Substitutions in a nanobody against a Crp/Fnr family transcriptional regulator

Target sequence: MSAREVQSFLKHSPVFASLPAREIETLSAVVSEDSFRARDYVFMEGDPSLSLCIVKSGRVKIVRHSRAGKDVVLELLGPGELFGGVAVIEKRPYPASAQATEPSVILKLPADAVIGLSERYPTVIKEMALMIGRRLRAAHDSVKSLAVDPVEARLASTLIRLGEREGTRSRQGLTLPFHLTRQGLADMTGTTVETTIRVLSRWLKDGLILDEGGRLILTDLESLRALAQGEEA

Starting nanobody sequence: EVQLVESGGGLVKPGGSLRLSCAASGFTISTRFMFWFRQAPGKEREFVSAITWSGSTVYADSVKGRFTISRDNAKNSLYLQMNSLRAEDTAVYYCVTVSGAGVVGGIYWGQGTLVTVSS

Structure prediction before any mutation:
């Protein structure tokens, strides 16, 4: 990957966008790039926080491993999104695992470069705090959903959120991102792949969704929103 | 066990001042991002202010110049000095910390303290 490509990614990150051009050039010179297959871990809970990470391409889920052996998906991150930065700034081990859900390319910024930059430019810390604040609102709403919603309601809520955030509108409805697997959805909603398949199959038969070439299309958003709120459609 | 206990809320007239406190236990405050959030009646929780382990501070535009976040590392406590209070500052104020890479898995919220700004 060229230095210009790295600089472009950094300039479009809110955390780094306001830095002087020479600082972006210096930072881009120490960025490394790693590729991951689906299901590969970028880092594990408890690992030393050696890098702030940015998704260049692909998708990463942030997971916490439960003692019952069931993983809880906390966030799903796409291109341009940062992760691991709070642990780096706080000089603490990663508090959750990061796992690629599809073939992914991750940019890694060395911890000492990020820490040094944050000490010279308070805007780095300011923008990270604002990013964390926005994510805390979204995460709080997601945690509430897990605590009170049935599995079907959680699945509907998750699909709507993904579709509104990353989907493409068409005549048929809202098309979800490519490579969203049944196992991935099960992990995100805290249920089994078997239950996820059963619910999706029923929604396909009922015309709430379509499956076109491996992509899910939300065709009846009104019914799906009712399910997400705990009402039957 | 991480605990955050807010105090110092109450009823105050517009233009008045209050100082909120948050006693932290189960971790060392000086090693974490610490936040104040608030939730007004009928609204979603919103960011108010943050302070890092290095002492860097951030404020929401709506409170900048009126509110000051600070901490006392010896008392393991976080503070929010609120001056020139307005009716729209009425809310439950929450002390918050996070740990690390993922946002959701390490979020700790206090129970909140109510601030009412009314004539």
């Amino acid at each position: 990957m060229s230095a210009r490509e790295v600089q472009s990614f950094l300039k479009h990150s809110p955390v780094f966008a306001s830095l002087p051009a020479r600082e972006i050039e210096t930072l881009s010179a120490v960025v490394s790039e790693d590729s991951f297959r689906a299901r590969d871990y970028v880092f594990m809970e408890g690992d030393p926080s050696l890098s702030l990470c940015i998704v260049k391409s692909g998708r990463v889920k942030i997971v916490r491993h439960s003692r019952a052996g069931k993983d809880v998906v906390l966030e799903l991150l796409g291109p341009g999104e940062l992760f691991g930065g709070v642990a780096v700034i706080e000089k603490r081990p990663y508090p959750a695992s990061a796992q690629a859900t599809e073939p992914s390319v991750i940019l890694k910024l060395p911890a000492d470069a990020v820490i040094g930059l944050s000490e010279r430019y308070p805007t780095v810390i300011k923008e990270m705090a604002l990013m964390i604040g926005r994510r805390l609102r979204a995460a709080h709403d997601s945690v509430k959903s897990l605590a009170v919603d049935p599995v079907e309601a959680r699945l509907a809520s998750t699909l709507i959120r993904l579709g509104e955030r990353e989907g493409t509108r068409s005549r048929q409805g809202l098309t979800l991102p490519f490579h969203l697997t049944r196992q991935g959805l099960a992990d995100m909603t805290g249920t089994t792949v078997e239950t996820t398949i059963r619910v999706l199959s029923r929604w396909l038969k009922d015309g709430l969704i379509l499956d076109e070439g491996g992509r899910l299309i939300l065709t009846d958003l009104e019914s799906l929103r009712a399910l997400a709120q705990g009402e039957e459609a | 066990e991480v605990q955050l206990v807010e105090s110092g809320g109450g009823l105050v007239k517009p233009g008045g001042s209050l100082r909120l406190s948050c006693a932290a236990s189960g971790f060392t405050i000086s090693t974490r991002f610490m936040f104040w959030f608030r939730q007004a009646p009928g609204k979603e929780r919103e960011f108010v202010s943050a302070i890092t382990w290095s002492g860097s501070t951030v404020y929401a535009d709506s409170v900048k110049g009126r509110f000051t976040i600070s901490r006392d590392n010896a008392k393991n406590s976080l503070y929010l000095q609120m001056n020139s209070l307005r009716a729209e500052d009425t809310a439950v104020y929450y002390c918050v910390t996070v740990s690390g890479a993922g946002v959701v898995g390490g979020i700790y919220w206090g129970q909140g303290t109510l601030v009412t700004v009314s004539s």

The site on the target, a Crp/Fnr family regulator from candidate-phyla bacteria, combined a largely hydrophobic helical face (Ile125 to Leu136) with strand residues Arg64 and Glu75 and the stretch from Gly84 to Ala96. The nanobody contacted it through all three CDR loops and part of the framework. Numbering is sequential along each chain. All structures and binding changes came from a model's assessment of each variant, not from measurement.

Design 1 combined p.Val104Ile and p.Gly105Glu in CDR3. Val104 had rested against target Glu75 and Ala139, and the Gly105 backbone had hydrogen-bonded to target Arg64. The pair was predicted to be neutral and was not kept. Glu105 formed a salt bridge with Arg64, while Ile104 only grazed the target, so a gain and a loss may have cancelled.

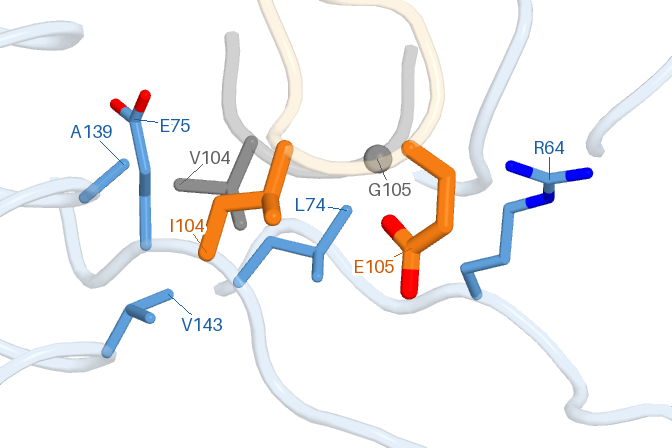
The substitutions p.Val104Ile and p.Gly105Glu, with old side chains in gray, new ones in orange, and target Arg64, Leu74, Glu75 and Ala139 in blue. Dashes in these pictures mark polar contacts in a single prediction; the description keeps to bonds found in a majority of the models.

Design 2 carried p.Trp53Ile in CDR2 and p.Gly100Met in CDR3. Trp53 had lain against target Ile89 and Glu90, and Gly100 had brushed target Val86, Ala87, Glu90 and Pro95. It ranked worse than the starting nanobody. No reliable pose emerged, so contacts could not explain the result.

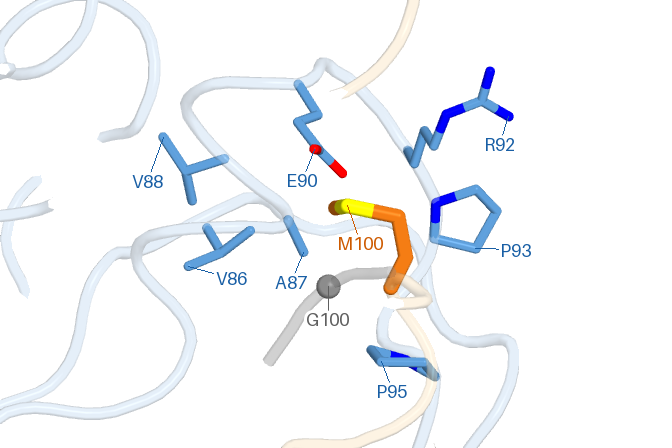
The p.Gly100Met variant overlaid on the earlier pose, near target Val86, Ala87 and Pro95.

Design 3 made the single CDR2 substitution p.Thr52Val, at a residue touching target Ile125. Predicted affinity was essentially unchanged, and the starting nanobody was retained. The similarly sized valine kept that contact, suggesting that the threonine hydroxyl contributed little.

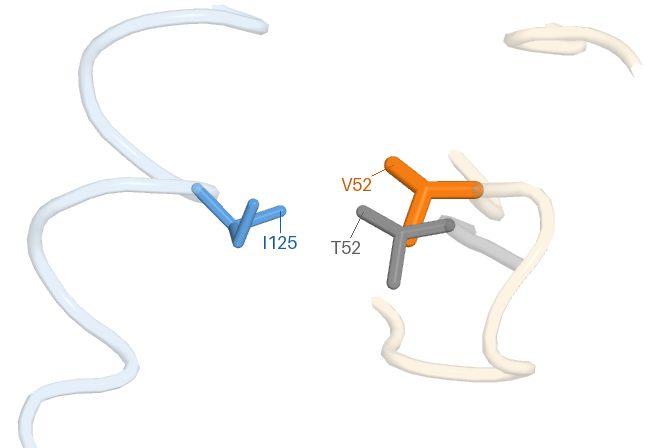
The p.Thr52Val substitution beside target Ile125.

Design 4 paired p.Val58Tyr in CDR2 with p.Gly102Leu in CDR3. Val58 had contacted target Lys126 and Leu130, whereas Gly102 had no consistent partner. The design scored below the starting nanobody. It could not be placed with confidence, leaving crowding by either larger side chain only a possibility.

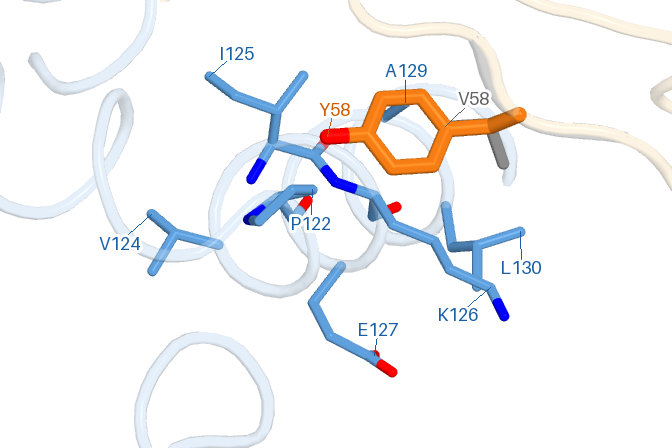
The p.Val58Tyr variant overlaid on the earlier pose, near target Lys126 and Leu130.

Design 5 introduced p.Arg32Trp in CDR1 and p.Ser99Tyr in CDR3. Both original residues had lightly touched target Glu90, and Ser99 had also grazed target Pro95. Predicted affinity decreased. The pose was uncertain, although large aromatic rings may have been hard to accommodate at this partly charged patch.

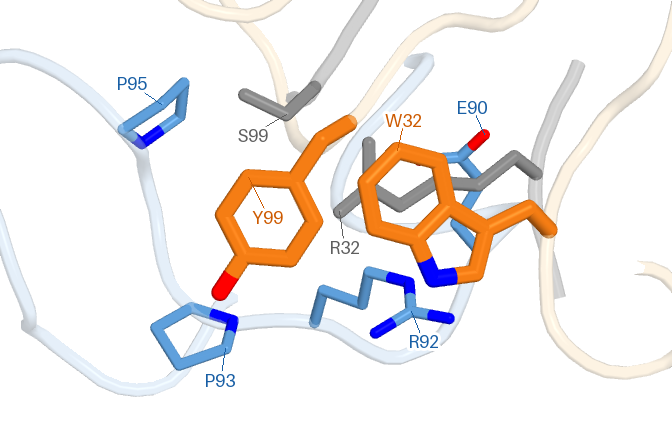
The substitutions p.Ser99Tyr and p.Arg32Trp with target Glu90, Arg92 and Pro95.

Design 6 contained only p.Trp53Gln, replacing the CDR2 ring that lay against target Ile89 and Glu90. It was predicted to bind more tightly and became the best design so far. Gln53 stayed against Ile89 and hydrogen-bonded to its backbone, although binder Phe33 lost contact with target Ile125. An amide able to pair with the main chain probably suited this spot better than a bulky indole.

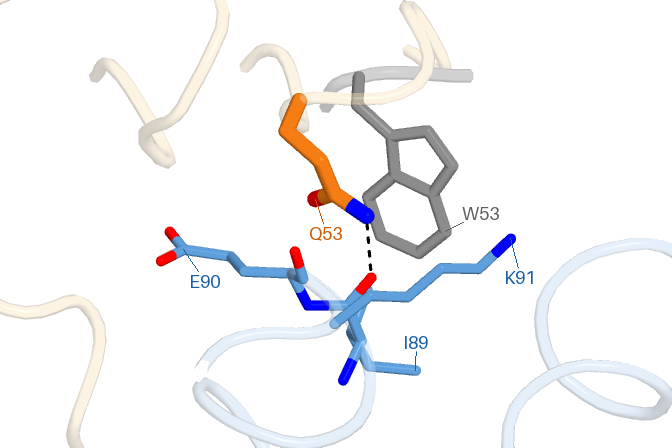
The p.Trp53Gln substitution with target Ile89, Glu90 and Lys91.

Design 7 added p.Gln53Val and p.Gly105Leu to design 6, at residues that had hydrogen-bonded to target Ile89 and Arg64, respectively. The combination was predicted to be deleterious. No dependable pose was obtained; valine's inability to form a side-chain hydrogen bond may have mattered, but so may the leucine.

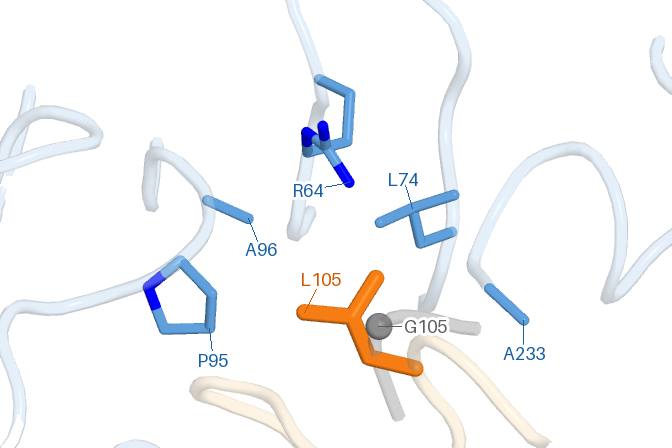
The p.Gly105Leu substitution near target Arg64, Leu74 and Pro95.

Design 8 combined p.Ser56Ile in CDR2 with p.Val104Ile. Ser56 had lacked a stable contact, while Val104 had touched target Leu74, Glu75 and Ala139. Predicted affinity increased over design 6, and both substitutions were carried forward. In a shifted pose, Ile56 met target Pro122, Ile125 and Lys126, and Ile104 met target Leu74, Ala139 and Val143. The new hydrophobic contact at position 56 was a plausible contributor, though it was not tested alone.

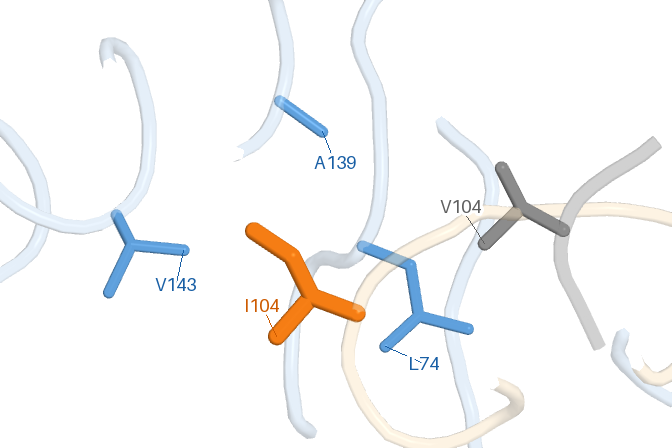
The p.Val104Ile substitution with target Leu74, Ala139 and Val143, the previous binder overlaid on the new pose.

Design 9 replaced two CDR3 glycines through p.Gly102Asp and p.Gly106Asn. Gly102 had skimmed target Ile62 and Glu75, and Gly106 target Arg64. It ranked about level with design 8, which was retained. Asp102 hydrogen-bonded to the backbone of target Gly84, Gly85 and Val86, and Asn106 to Arg64, but the pose moved and binder Ile56 left target Pro122. The cost of stripping water from polar groups may have offset the new bonds.

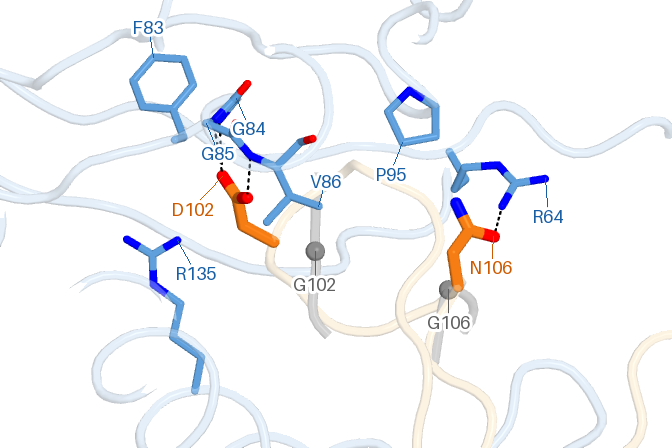
The substitutions p.Gly102Asp and p.Gly106Asn with target Arg64 and Gly84 to Val86, the previous binder overlaid on the new pose.

Design 10 carried p.Arg32Lys and p.Gly102Arg. Arg32 had lain against the like-charged target Arg92, and Gly102 had made glancing contact with target Ile62 and Glu75. It was predicted to bind more weakly than design 8. Lys32 remained near Arg92, Arg102 grazed target Arg64, and a pose shift brought binder Lys64 near target Lys126. Repulsion between positive charges was a likely contributor.

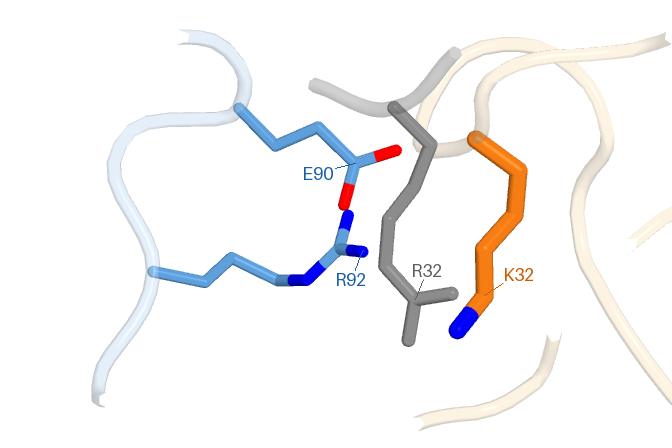
The p.Arg32Lys substitution with target Glu90 and Arg92.

Design 11 joined p.Thr31Val in CDR1 to p.Gly100Ala. Thr31 had lightly touched target Glu90, and Gly100 had skirted target Gly84 to Ala87 and Pro95. Predicted affinity decreased sharply relative to design 8. Val31 made only marginal contacts, Ala100 pressed against Pro95, and binder Ile56 lost target Pro122 as the pose changed. Position 100 may have needed glycine's small size or backbone flexibility, although the two effects were not separated.

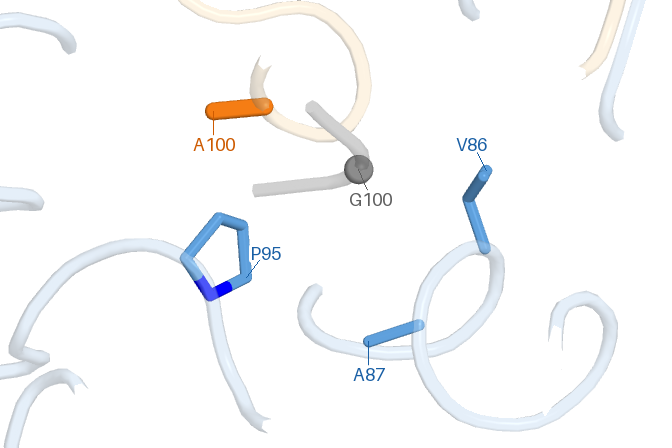
The p.Gly100Ala substitution with target Val86, Ala87 and Pro95.

Design 12 introduced p.Arg32Leu and p.Gly105Lys, where Arg32 had contacted target Arg92 and the Gly105 backbone had bonded to target Arg64. It scored below design 8. The nanobody shifted, Leu32 only brushed target Glu90, the Arg64 bond disappeared, and binder Ile104 lost target Ala139. Placing lysine beside Arg64 may have outweighed any relief of repulsion at Arg92.

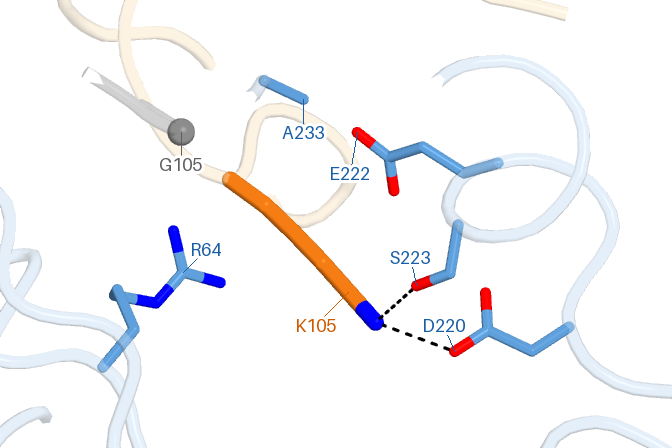
The p.Gly105Lys substitution near target Arg64, the previous binder overlaid on the new pose.

Design 13 made the CDR3 substitutions p.Ser99Glu and p.Val103Asn. Ser99 had rested on target Pro95, and Val103 on target Arg135 and Ala139. It ranked far better than design 8 and became the best design so far. In the altered pose, Glu99 formed a salt bridge with target Arg64 and a backbone hydrogen bond to target Arg92. Asn103 bonded through its backbone to target Glu75 and through its side chain to the backbone of target Leu82. Binder Arg32 also gained a salt bridge with target Glu90, binder Val96 reached target Leu136, and binder Gly102 paired backbones with target Gly84. Together, the substitutions appeared to reseat CDR3 among complementary polar groups.

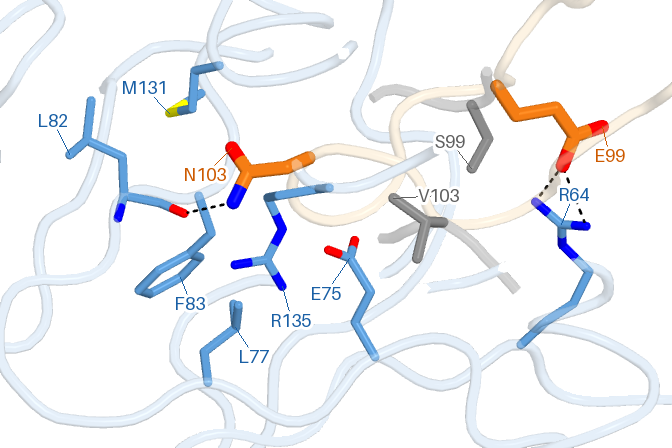
The substitutions p.Val103Asn and p.Ser99Glu with target Arg64, Glu75, Leu82 and Arg135, the previous binder overlaid on the new pose.

Design 14 restored two starting residues through p.Asn103Val and p.Ile104Val. Asn103 had bonded to target Glu75 and Leu82; Ile104 had bonded to Glu75 and lain against target Ile132, Arg135 and Leu136. Predicted affinity decreased from design 13. Val103 retained only Arg135, Val104 touched target Ala139, and binder Arg32 lost its salt bridge. The lost hydrogen bonds and reduced packing probably loosened the loop.

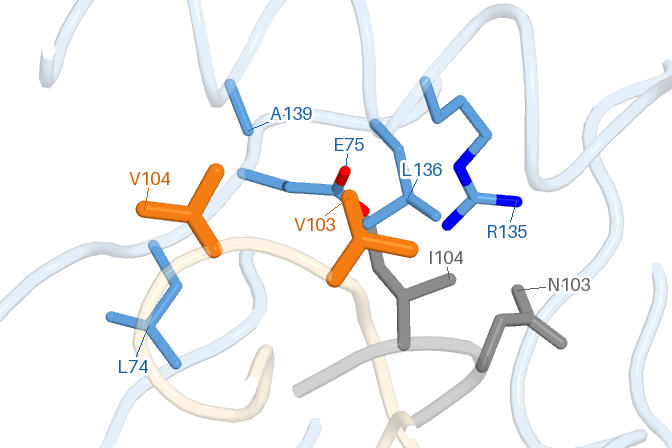
The substitutions p.Asn103Val and p.Ile104Val with target Glu75, Arg135 and Ala139, the previous binder overlaid on the new pose.

Design 15 paired p.Ile56Val with p.Val96Phe at the base of CDR3. Ile56 had contacted target Pro122 and Ile125, and Val96 target Leu136. It scored far below design 13. Phe96 reached target Ile132 as well as Leu136, but the pose moved, Val56 scarcely met the target, and binder Arg32 lost target Glu90. The larger ring may have displaced the nanobody, or the shorter valine may have given up useful packing.

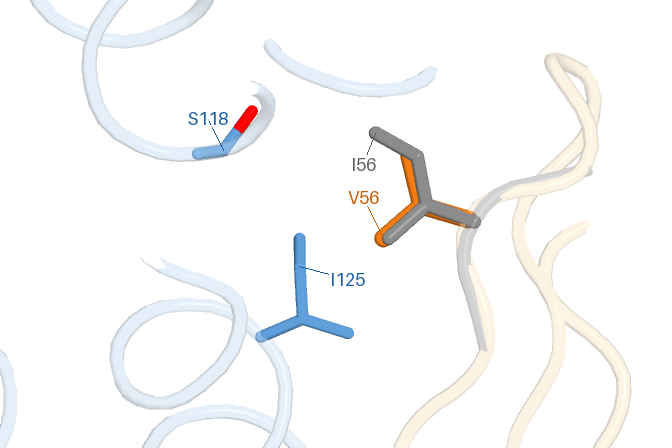
The p.Ile56Val substitution with target Ser118 and Ile125, the previous binder overlaid on the new pose.

Design 16 combined p.Gly100Phe and p.Asn103Gln. Gly100 had grazed target Val86, Ala87 and Pro95, while Asn103 had bonded to target Glu75 and Leu82. It was predicted to bind much more weakly than design 13. Both new residues lay against target Leu74 in a changed pose, Gln103 made neither hydrogen bond, and binder Phe33 lost target Val86, Met128 and Ala129. Added bulk in CDR3 probably disturbed the wider interface.

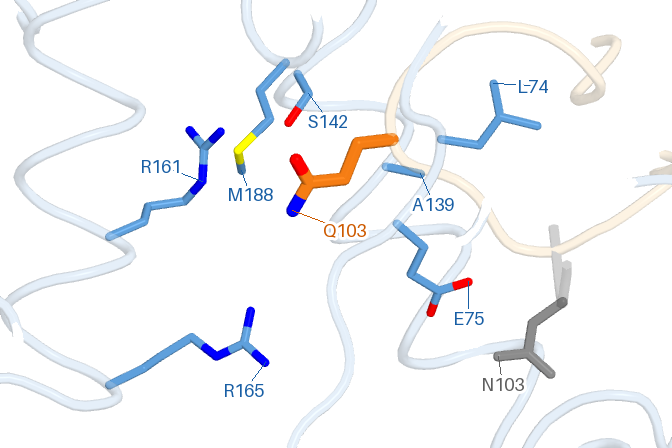
The p.Asn103Gln substitution near target Leu74 and Glu75, the previous binder overlaid on the new pose.

Design 17 carried p.Thr52Asn in CDR2 and p.Ile107Ala in CDR3, at residues touching target Ile125 and Leu136, respectively. The pair was predicted to be beneficial relative to design 13 and was kept. Asn52 still met Ile125, while Ala107 only brushed target Leu136 and Ser142. Binder Phe35 gained target Ala129, binder Ile56 regained target Lys126, and binder Glu44 formed a salt bridge with target Arg137. The benefit may therefore have been indirect and could not be assigned to either substitution.

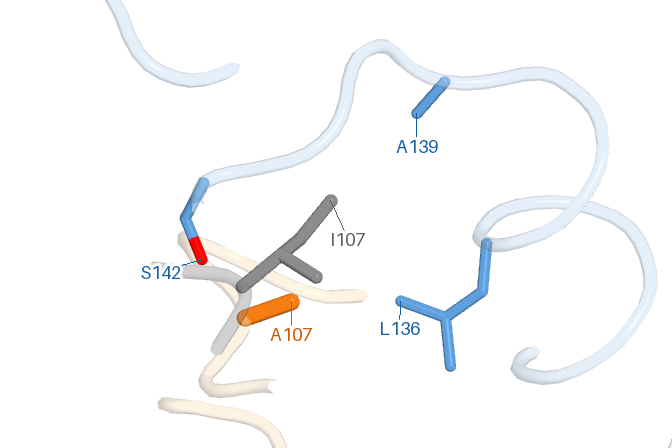
The p.Ile107Ala substitution with target Leu136, Ala139 and Ser142.

Design 17 was the best overall, ranking far better than the starting nanobody, with a confidently predicted interface. It contained p.Thr52Asn, p.Trp53Gln, p.Ser56Ile, p.Ser99Glu, p.Val103Asn, p.Val104Ile and p.Ile107Ala.

Final nanobody sequence: EVQLVESGGGLVKPGGSLRLSCAASGFTISTRFMFWFRQAPGKEREFVSAINQSGITVYADSVKGRFTISRDNAKNSLYLQMNSLRAEDTAVYYCVTVEGAGNIGGAYWGQGTLVTVSS

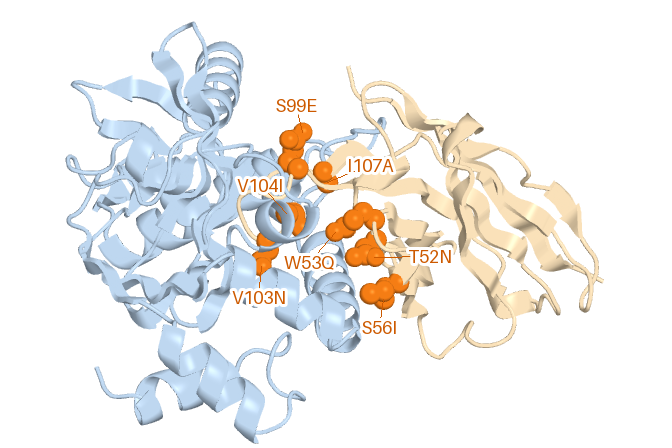
The final complex, with the target in pale blue, the nanobody in pale orange, and side chains differing from the start as orange spheres.

Overall, the predictions favored hydrophobic coverage of the target's helical face by binder Phe33, Phe35, Phe37, Phe47, Ile56, Val58, Val96, Val98, Ile104 and Trp109. Around it they favored complementary charges, with binder Glu99, Arg32 and Glu44 opposite target Arg64, Glu90 and Arg137, respectively. An amide at binder position 53, bonding to the backbone of target Ile89, gave the only predicted gain isolated to one substitution. In CDR3, the favored arrangement had small residues at positions 100 to 102 pairing with the backbone of target Ala87 and Gly84, followed by Asn103, Ile104 and Gly105, whose backbones bonded to target Glu75.

The predictions disfavored designs that replaced binder Gly100 or Arg32, put leucine or a positive charge at position 102 or 105, or placed aromatic rings at position 58, 96 or 99, although each such change came with a second substitution. Extra local contacts did not always raise predicted affinity, and appeared most useful when the rest of the interface stayed well seated.